# A nanobody against a YqcC-like protein, one substitution at a time

The surface covered by this nanobody comprised two loops and the neighboring helices of a YqcC-like domain-containing protein from Gammaproteobacteria. All structures here were computed rather than measured, so read every binding effect as a prediction.

Target sequence: MNKTYKVAAVLMDIEAELRSIGCWDLQAPPPEALRSEQPFAVDTLTFSQWLQFIFIPRMQFLIDQKQPLPNASGIAPMAEESFRGMQLPIKGLITALQTVDALLGSQSS

Starting nanobody: EVQLVESGGGLVKPGGSLRLSCAASGFTFSRYTMAWFRQAPGKEREFVSAILPFGTTDYARSVKGRFTISRDNAKNSLYLQMNSLRAEDTAVYYCAALRDPVGFKDEDAYDYWGQGTLVTVSS

The predicted pose of the binder on its target:
Amino acid sequence: MNKTYKVAAVLMDIEAELRSIGCWDLQAPPPEALRSEQPFAVDTLTFSQWLQFIFIPRMQFLIDQKQPLPNASGIAPMAEESFRGMQLPIKGLITALQTVDALLGSQSS
Amino acid sequence: EVQLVESGGGLVKPGGSLRLSCAASGFTFSRYTMAWFRQAPGKEREFVSAILPFGTTDYARSVKGRFTISRDNAKNSLYLQMNSLRAEDTAVYYCAALRDPVGFKDEDAYDYWGQGTLVTVSS
Repeated sequence: MNKTYKVAAVLMDIEAELRSIGCWDLQAPPPEALRSEQPFAVDTLTFSQWLQFIFIPRMQFLIDQKQPLPNASGIAPMAEESFRGMQLPIKGLITALQTVDALLGSQSS
Repeated sequence: EVQLVESGGGLVKPGGSLRLSCAASGFTFSRYTMAWFRQAPGKEREFVSAILPFGTTDYARSVKGRFTISRDNAKNSLYLQMNSLRAEDTAVYYCAALRDPVGFKDEDAYDYWGQGTLVTVSS
């Protein structure tokens, strides 16, 4: 199974984990919130919204357009910090994010 | 206005050490992934090292164990400690800032760049 298929599968896992912890929104944020120039759109979005409305769509677009995937990723540590103290069952989400970080950081065989 | 200003480059003998600094302004430094890239004469610019907002680091294989990236968020400063320098480390070293830690080894992902500081490793 090539890296692109593995990444596509883990994006589905991320969505499933966000849904399971109640962090998958049914309505998109206003378009201006998605155009933030701040890291993780921290001024306009929660971290889960950044995953749902920016990260996942960006990755899916690259996969659909057969463009190169990012060559490295460090999202899991950011998620651990962003959810600190919220007392949500995030282990599955963190595992999925660690998996995508590992896949993107690996060399294509 | 975003500015990244590198300093600390110079001439050093093989086996020597240098410490590069990058002074940042115009953005929330602590929230950005920071990185060093380098470009040797006649070669493409290549990834050297990155440090993510919460301290995760990564290094190019050629420098791992010899170079140490660090940041001081209170001083808006990025550092690269370069030890056991070799002739192949001769390059212009660039500081760069990336909004999200996705694609941080790809120079095309970076939002802001410094002008570079020259490091020459020669006898």

Numbering runs sequentially along each chain, not by an antibody scheme. The binder's CDR3 loop met both target loops, around Pro39 and Ala72. CDR1 lay against target Pro39 and Val42, and CDR2 reached the helix bearing Met78. Each design made one substitution in the baseline, the best sequence up to that point.

## Design 1: K105R

Introducing K105R in CDR3 was predicted to raise binding. Lys105 had packed against target Ala72 and hydrogen-bonded through its backbone to Asn71. Arginine packed against both and paired backbones with Asn71, while binder Phe104 gained backbone hydrogen bonds to the same two residues. Closer pairing of the loops may explain the gain, and this design became the baseline.

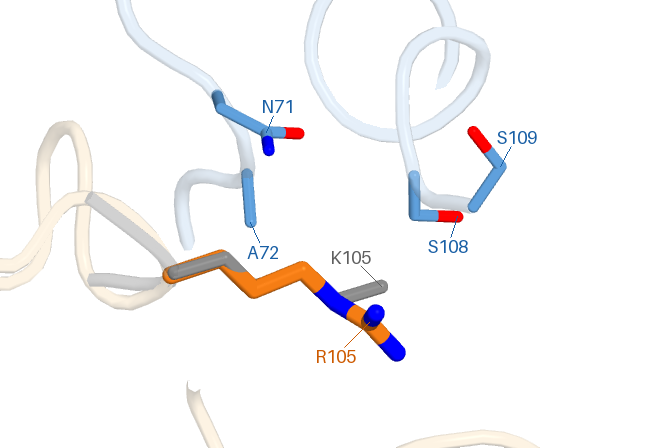
K105R, with the old side chain gray, the new one orange, and target Asn71, Ala72, Ser108 and Ser109 blue. Each close-up shows one of several predicted models, with close polar atoms joined by dashes; the text goes by what most predictions agree on, which may be fewer bonds.

## Design 2: T56N

Given T56N in CDR2, the binder was expected to bind about as well as before. Both small polar side chains only grazed target Pro77. A salt bridge appeared between binder Arg99 and target Glu37 without evident benefit, and Thr56 stayed.

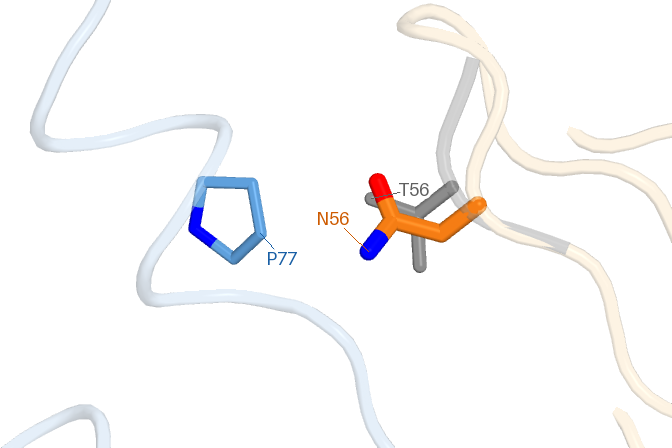
T56N beside target Pro77.

## Design 3: V102F

V102F in CDR3 registered a large drop in predicted affinity. Valine had nestled among the hydrophobic target residues Phe55, Pro70 and Ile75. Phenylalanine reached Arg58 and Met59 but lost Ile75, suggesting that the larger ring could not settle into the same space. Val102 was kept.

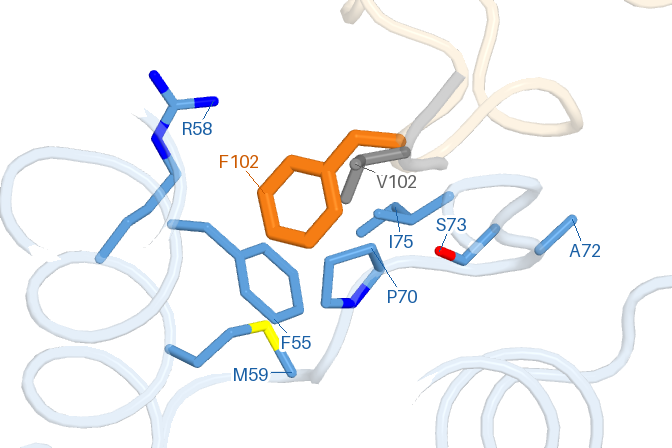
V102F among target Phe55, Arg58, Met59, Pro70 and Ile75.

## Design 4: R99L

The short version for R99L in CDR3 was much weaker predicted binding. Arginine had lain against target Glu37 and Pro39, hydrogen-bonding to the Glu37 backbone. Leucine, whose side chain cannot form that bond, touched Phe40 instead. The disruption spread: binder Arg31 and Tyr32 lost target Pro39, and binder Asp100 lost its bond to Phe40. The baseline stood.

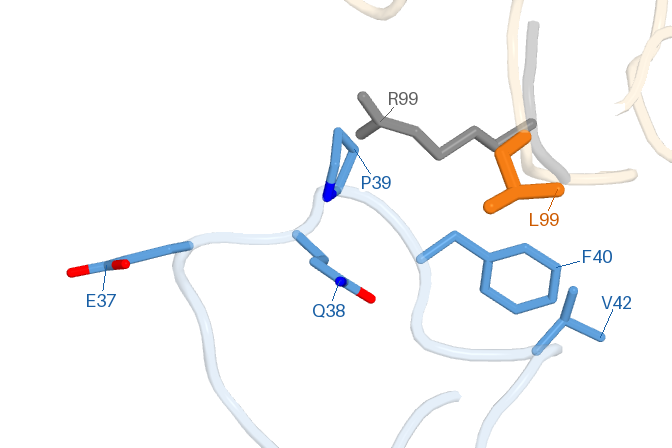
R99L near target Glu37, Pro39 and Phe40.

## Design 5: F104E

Introducing F104E in CDR3 was predicted to lower binding sharply. Phenylalanine had covered target Ala72 and Ser73 while its backbone bonded to Asn71 and Ala72. The variant could not be placed reliably and was dropped. Losing the ring or burying a charge might have been costly, but no new contacts were available to tell.

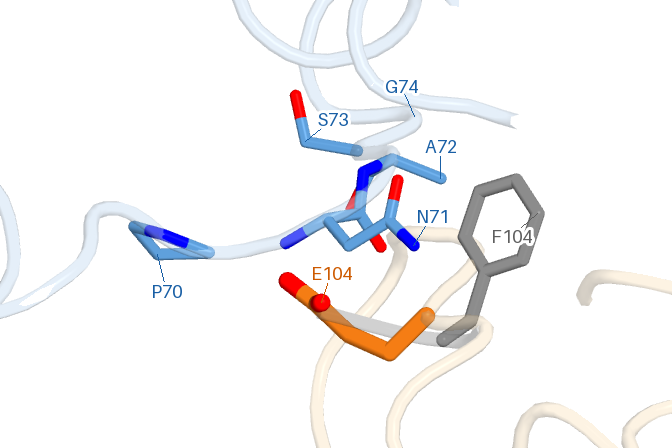
F104E overlaid on the baseline pose, with target Pro70 through Gly74.

## Design 6: F104S

With F104S, the binder was expected to bind far worse. Again no dependable pose emerged, and Phe104 stayed. Because small, neutral serine also fared badly, loss of the ring over target Ala72 and Ser73 seemed a better shared explanation than charge alone.

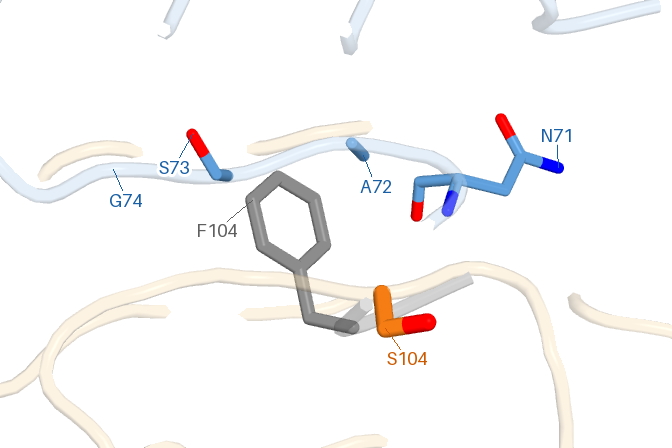
F104S overlaid on the baseline pose, with target Asn71 through Gly74.

## Design 7: D100N

Predicted affinity stayed about level for D100N in CDR3. In the baseline, aspartate hydrogen-bonded to the target's Phe40 backbone, rested against Trp50 and formed a salt bridge with Arg58. Similarly shaped but neutral asparagine lost only the salt bridge, suggesting that the charge was dispensable. The baseline was unchanged.

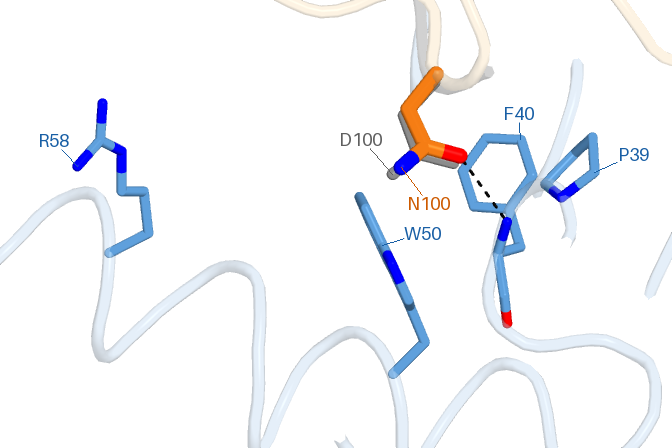
D100N with target Pro39, Phe40, Trp50 and Arg58.

## Design 8: L52Y

For L52Y in CDR2, the prediction was much worse binding. Leucine had sat against target Gly74. Tyrosine kept that contact, reached Pro77 and hydrogen-bonded to the Ser73 backbone, while binder Pro101 picked up target Met78. These added contacts did not explain the loss, though the bulky ring may have strained the fit. Leu52 remained.

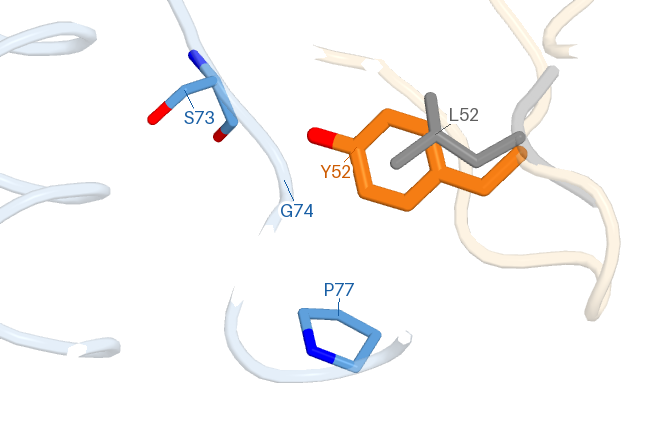
L52Y beside target Ser73, Gly74 and Pro77.

## Design 9: R99V

Introducing R99V greatly lowered predicted binding. Valine still touched target Pro39 but gave up both the packing and the backbone hydrogen bond at Glu37. A short, nonpolar side chain apparently could not replace arginine's reach and polar tip, and it was not kept.

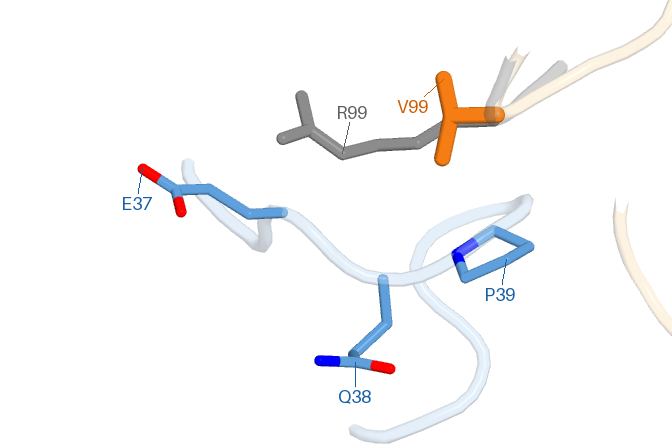
R99V beside target Glu37, Gln38 and Pro39.

## Design 10: D100M

Given D100M, the binder was expected to bind much more weakly. Methionine stayed against target Trp50 but lost the Phe40 hydrogen bond and the Arg58 salt bridge. Contacts shifted along CDR3 too, with binder Val102 leaving target Phe55 and binder Phe104 losing its bond to target Asn71. Compared with D100N, this pointed to the hydrogen bond and compact shape as what mattered. Asp100 stayed.

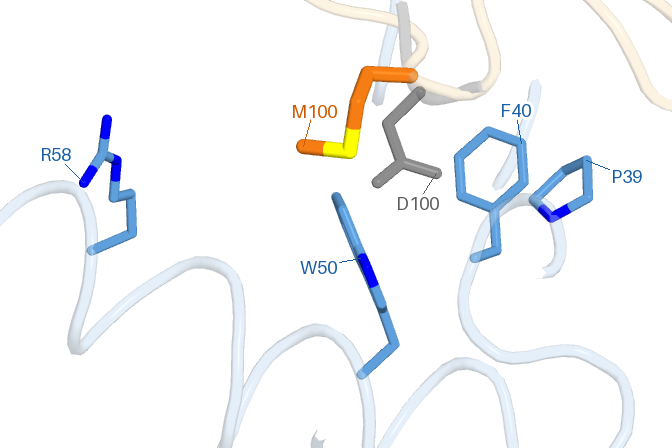
D100M with target Pro39, Phe40, Trp50 and Arg58.

## Design 11: R99I

Predicted affinity went down with R99I. Isoleucine lay along target Glu37, Gln38 and Pro39, yet lacked arginine's bond to the Glu37 backbone. That broader packing may explain why it suffered less than leucine or valine, but Arg99 remained in the baseline.

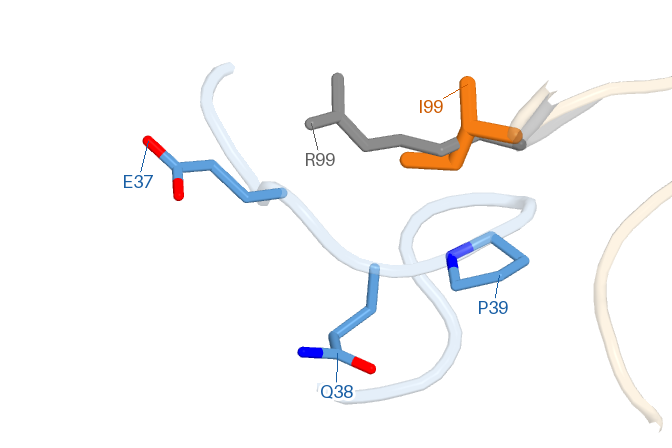
R99I beside target Glu37, Gln38 and Pro39.

## Design 12: F104Y

The short version for F104Y was better predicted binding. Tyrosine preserved phenylalanine's backbone bonds to target Asn71 and Ala72 and its packing over Ala72 and Ser73, consistent with a preference for an aromatic ring. The unchanged contacts did not reveal why the added hydroxyl helped. The baseline now carried K105R and F104Y.

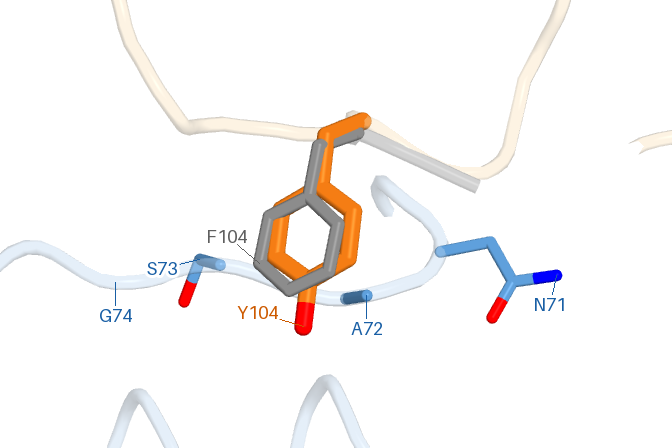
F104Y with target Asn71 through Gly74.

## Design 13: T56S

Introducing T56S was predicted to leave binding essentially intact. Serine, like threonine, merely brushed target Pro77, so the missing methyl group probably had little to do at the interface. The substitution was not carried forward.

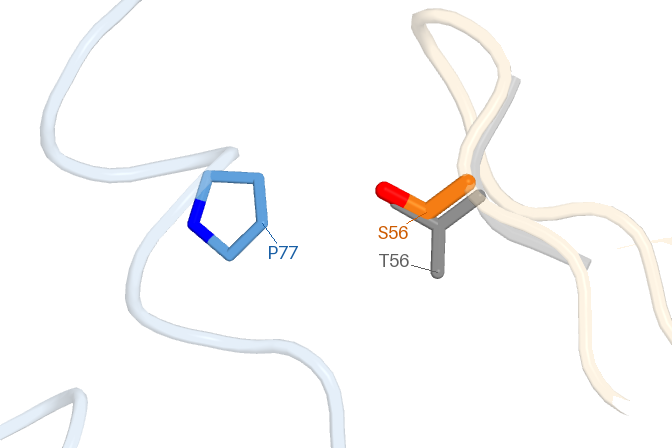
T56S beside target Pro77.

## Design 14: D100G

With D100G, the binder was expected to bind worse. Removing the side chain removed its hydrogen bond to target Phe40 and its packing against Trp50, leaving only faint contact with Phe40. Binder Pro101 and Val102 picked up target Trp50 and Ser73, respectively, but apparently could not compensate. Asp100 was retained.

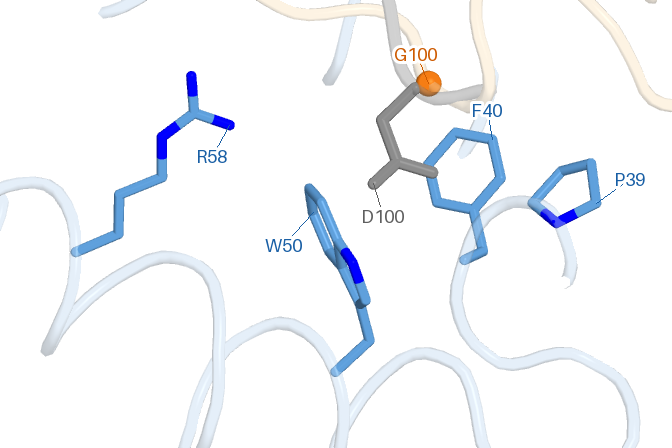
D100G with target Pro39, Phe40, Trp50 and Arg58.

## Design 15: L52S

L52S registered a fall in predicted affinity. Serine lost leucine's contact with target Gly74 and found no lasting replacement, while binder Pro53 lost target Met78. Together with L52Y, this suggested that a medium-sized hydrophobic side chain fitted best. The baseline stood.

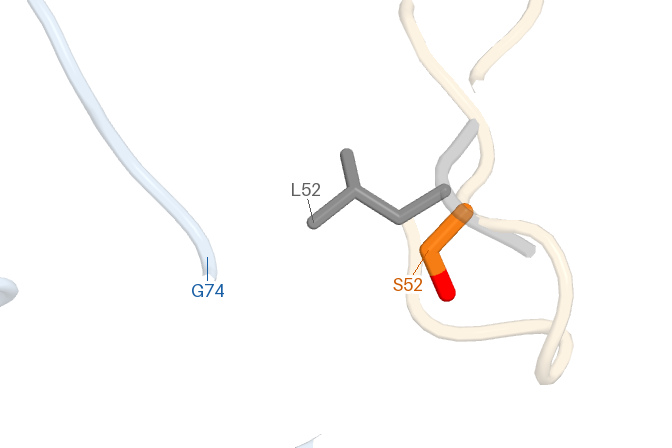
L52S beside target Gly74.

## Design 16: P53R

For P53R in CDR2, the prediction was better binding. Proline had packed against target Met78, whereas arginine only skimmed Met78 and Phe40, so the benefit may have been indirect. Binder Phe54 gained contact with target Pro77, and binder Asp100 and Arg105 gained hydrogen bonds to target Trp50 and Asn71, respectively, although binder Val102 lost target Ile75. Replacing rigid proline perhaps let the loops resettle. P53R joined the baseline.

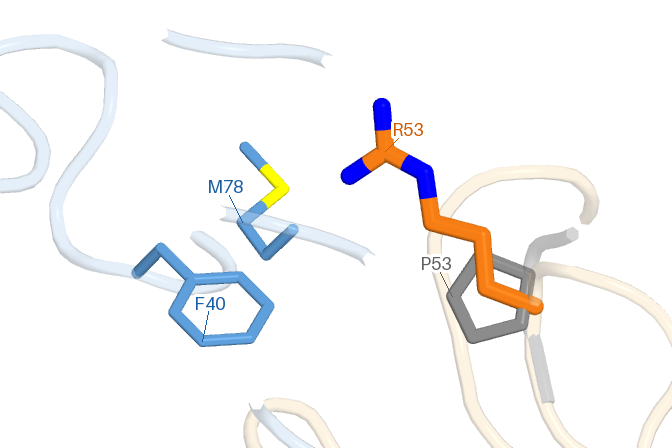
P53R near target Phe40 and Met78.

## Design 17: G103D

Introducing G103D in CDR3 was predicted to lower binding greatly. Glycine had paired its backbone with that of target Ala72, but the variant gave no trustworthy pose and was discarded. Plausibly, so close an approach left no room for a charged side chain, or required glycine's unusual backbone freedom.

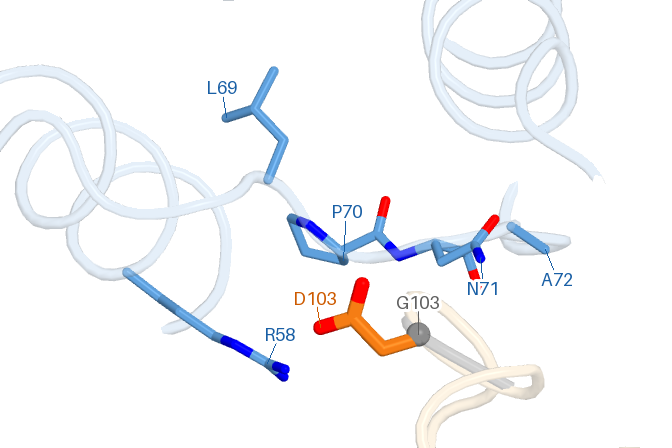
G103D overlaid on the baseline pose, with target Arg58 and Leu69 through Ala72.

## The final design and what the target wanted

The best design combined P53R, F104Y and K105R. Its predicted binding was far better than that of the starting nanobody, and its interface was modeled with confidence.

Final nanobody: EVQLVESGGGLVKPGGSLRLSCAASGFTFSRYTMAWFRQAPGKEREFVSAILRFGTTDYARSVKGRFTISRDNAKNSLYLQMNSLRAEDTAVYYCAALRDPVGYRDEDAYDYWGQGTLVTVSS

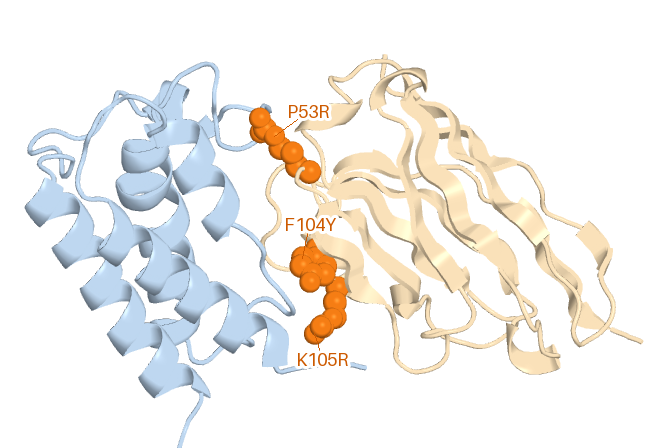
The final complex, with the target pale blue, the binder pale orange, and the P53R, F104Y and K105R side chains as orange spheres.

The predictions favored a CDR3 that hydrogen-bonded to the backbone of both target loops. For target Glu37, that meant a long hydrogen-bond donor, binder Arg99. For target Phe40, it meant a compact polar residue, aspartate or asparagine, at binder position 100. Every hydrophobic replacement tried at these positions weakened predicted binding.

Along the target's Pro70 to Gly74 loop, the favored binder had small, hydrophobic Val102, glycine at 103, an aromatic ring at 104, preferably tyrosine, and arginine at 105. In CDR2, the predictions favored medium-sized Leu52 and arginine over proline at 53, while position 56 tolerated the small polar residues tried. Binder Arg31, Tyr32, Phe54 and Pro101 also contacted the target, but their preferences went untested.

The predictions argued against large rings at binder positions 52 and 102, shrinking 52 or 100, aspartate at 103, and removing the ring at 104. Extra contacts alone did not guarantee a gain, and all the substitutions carried forward preserved CDR3's hydrogen bonding to both target loops.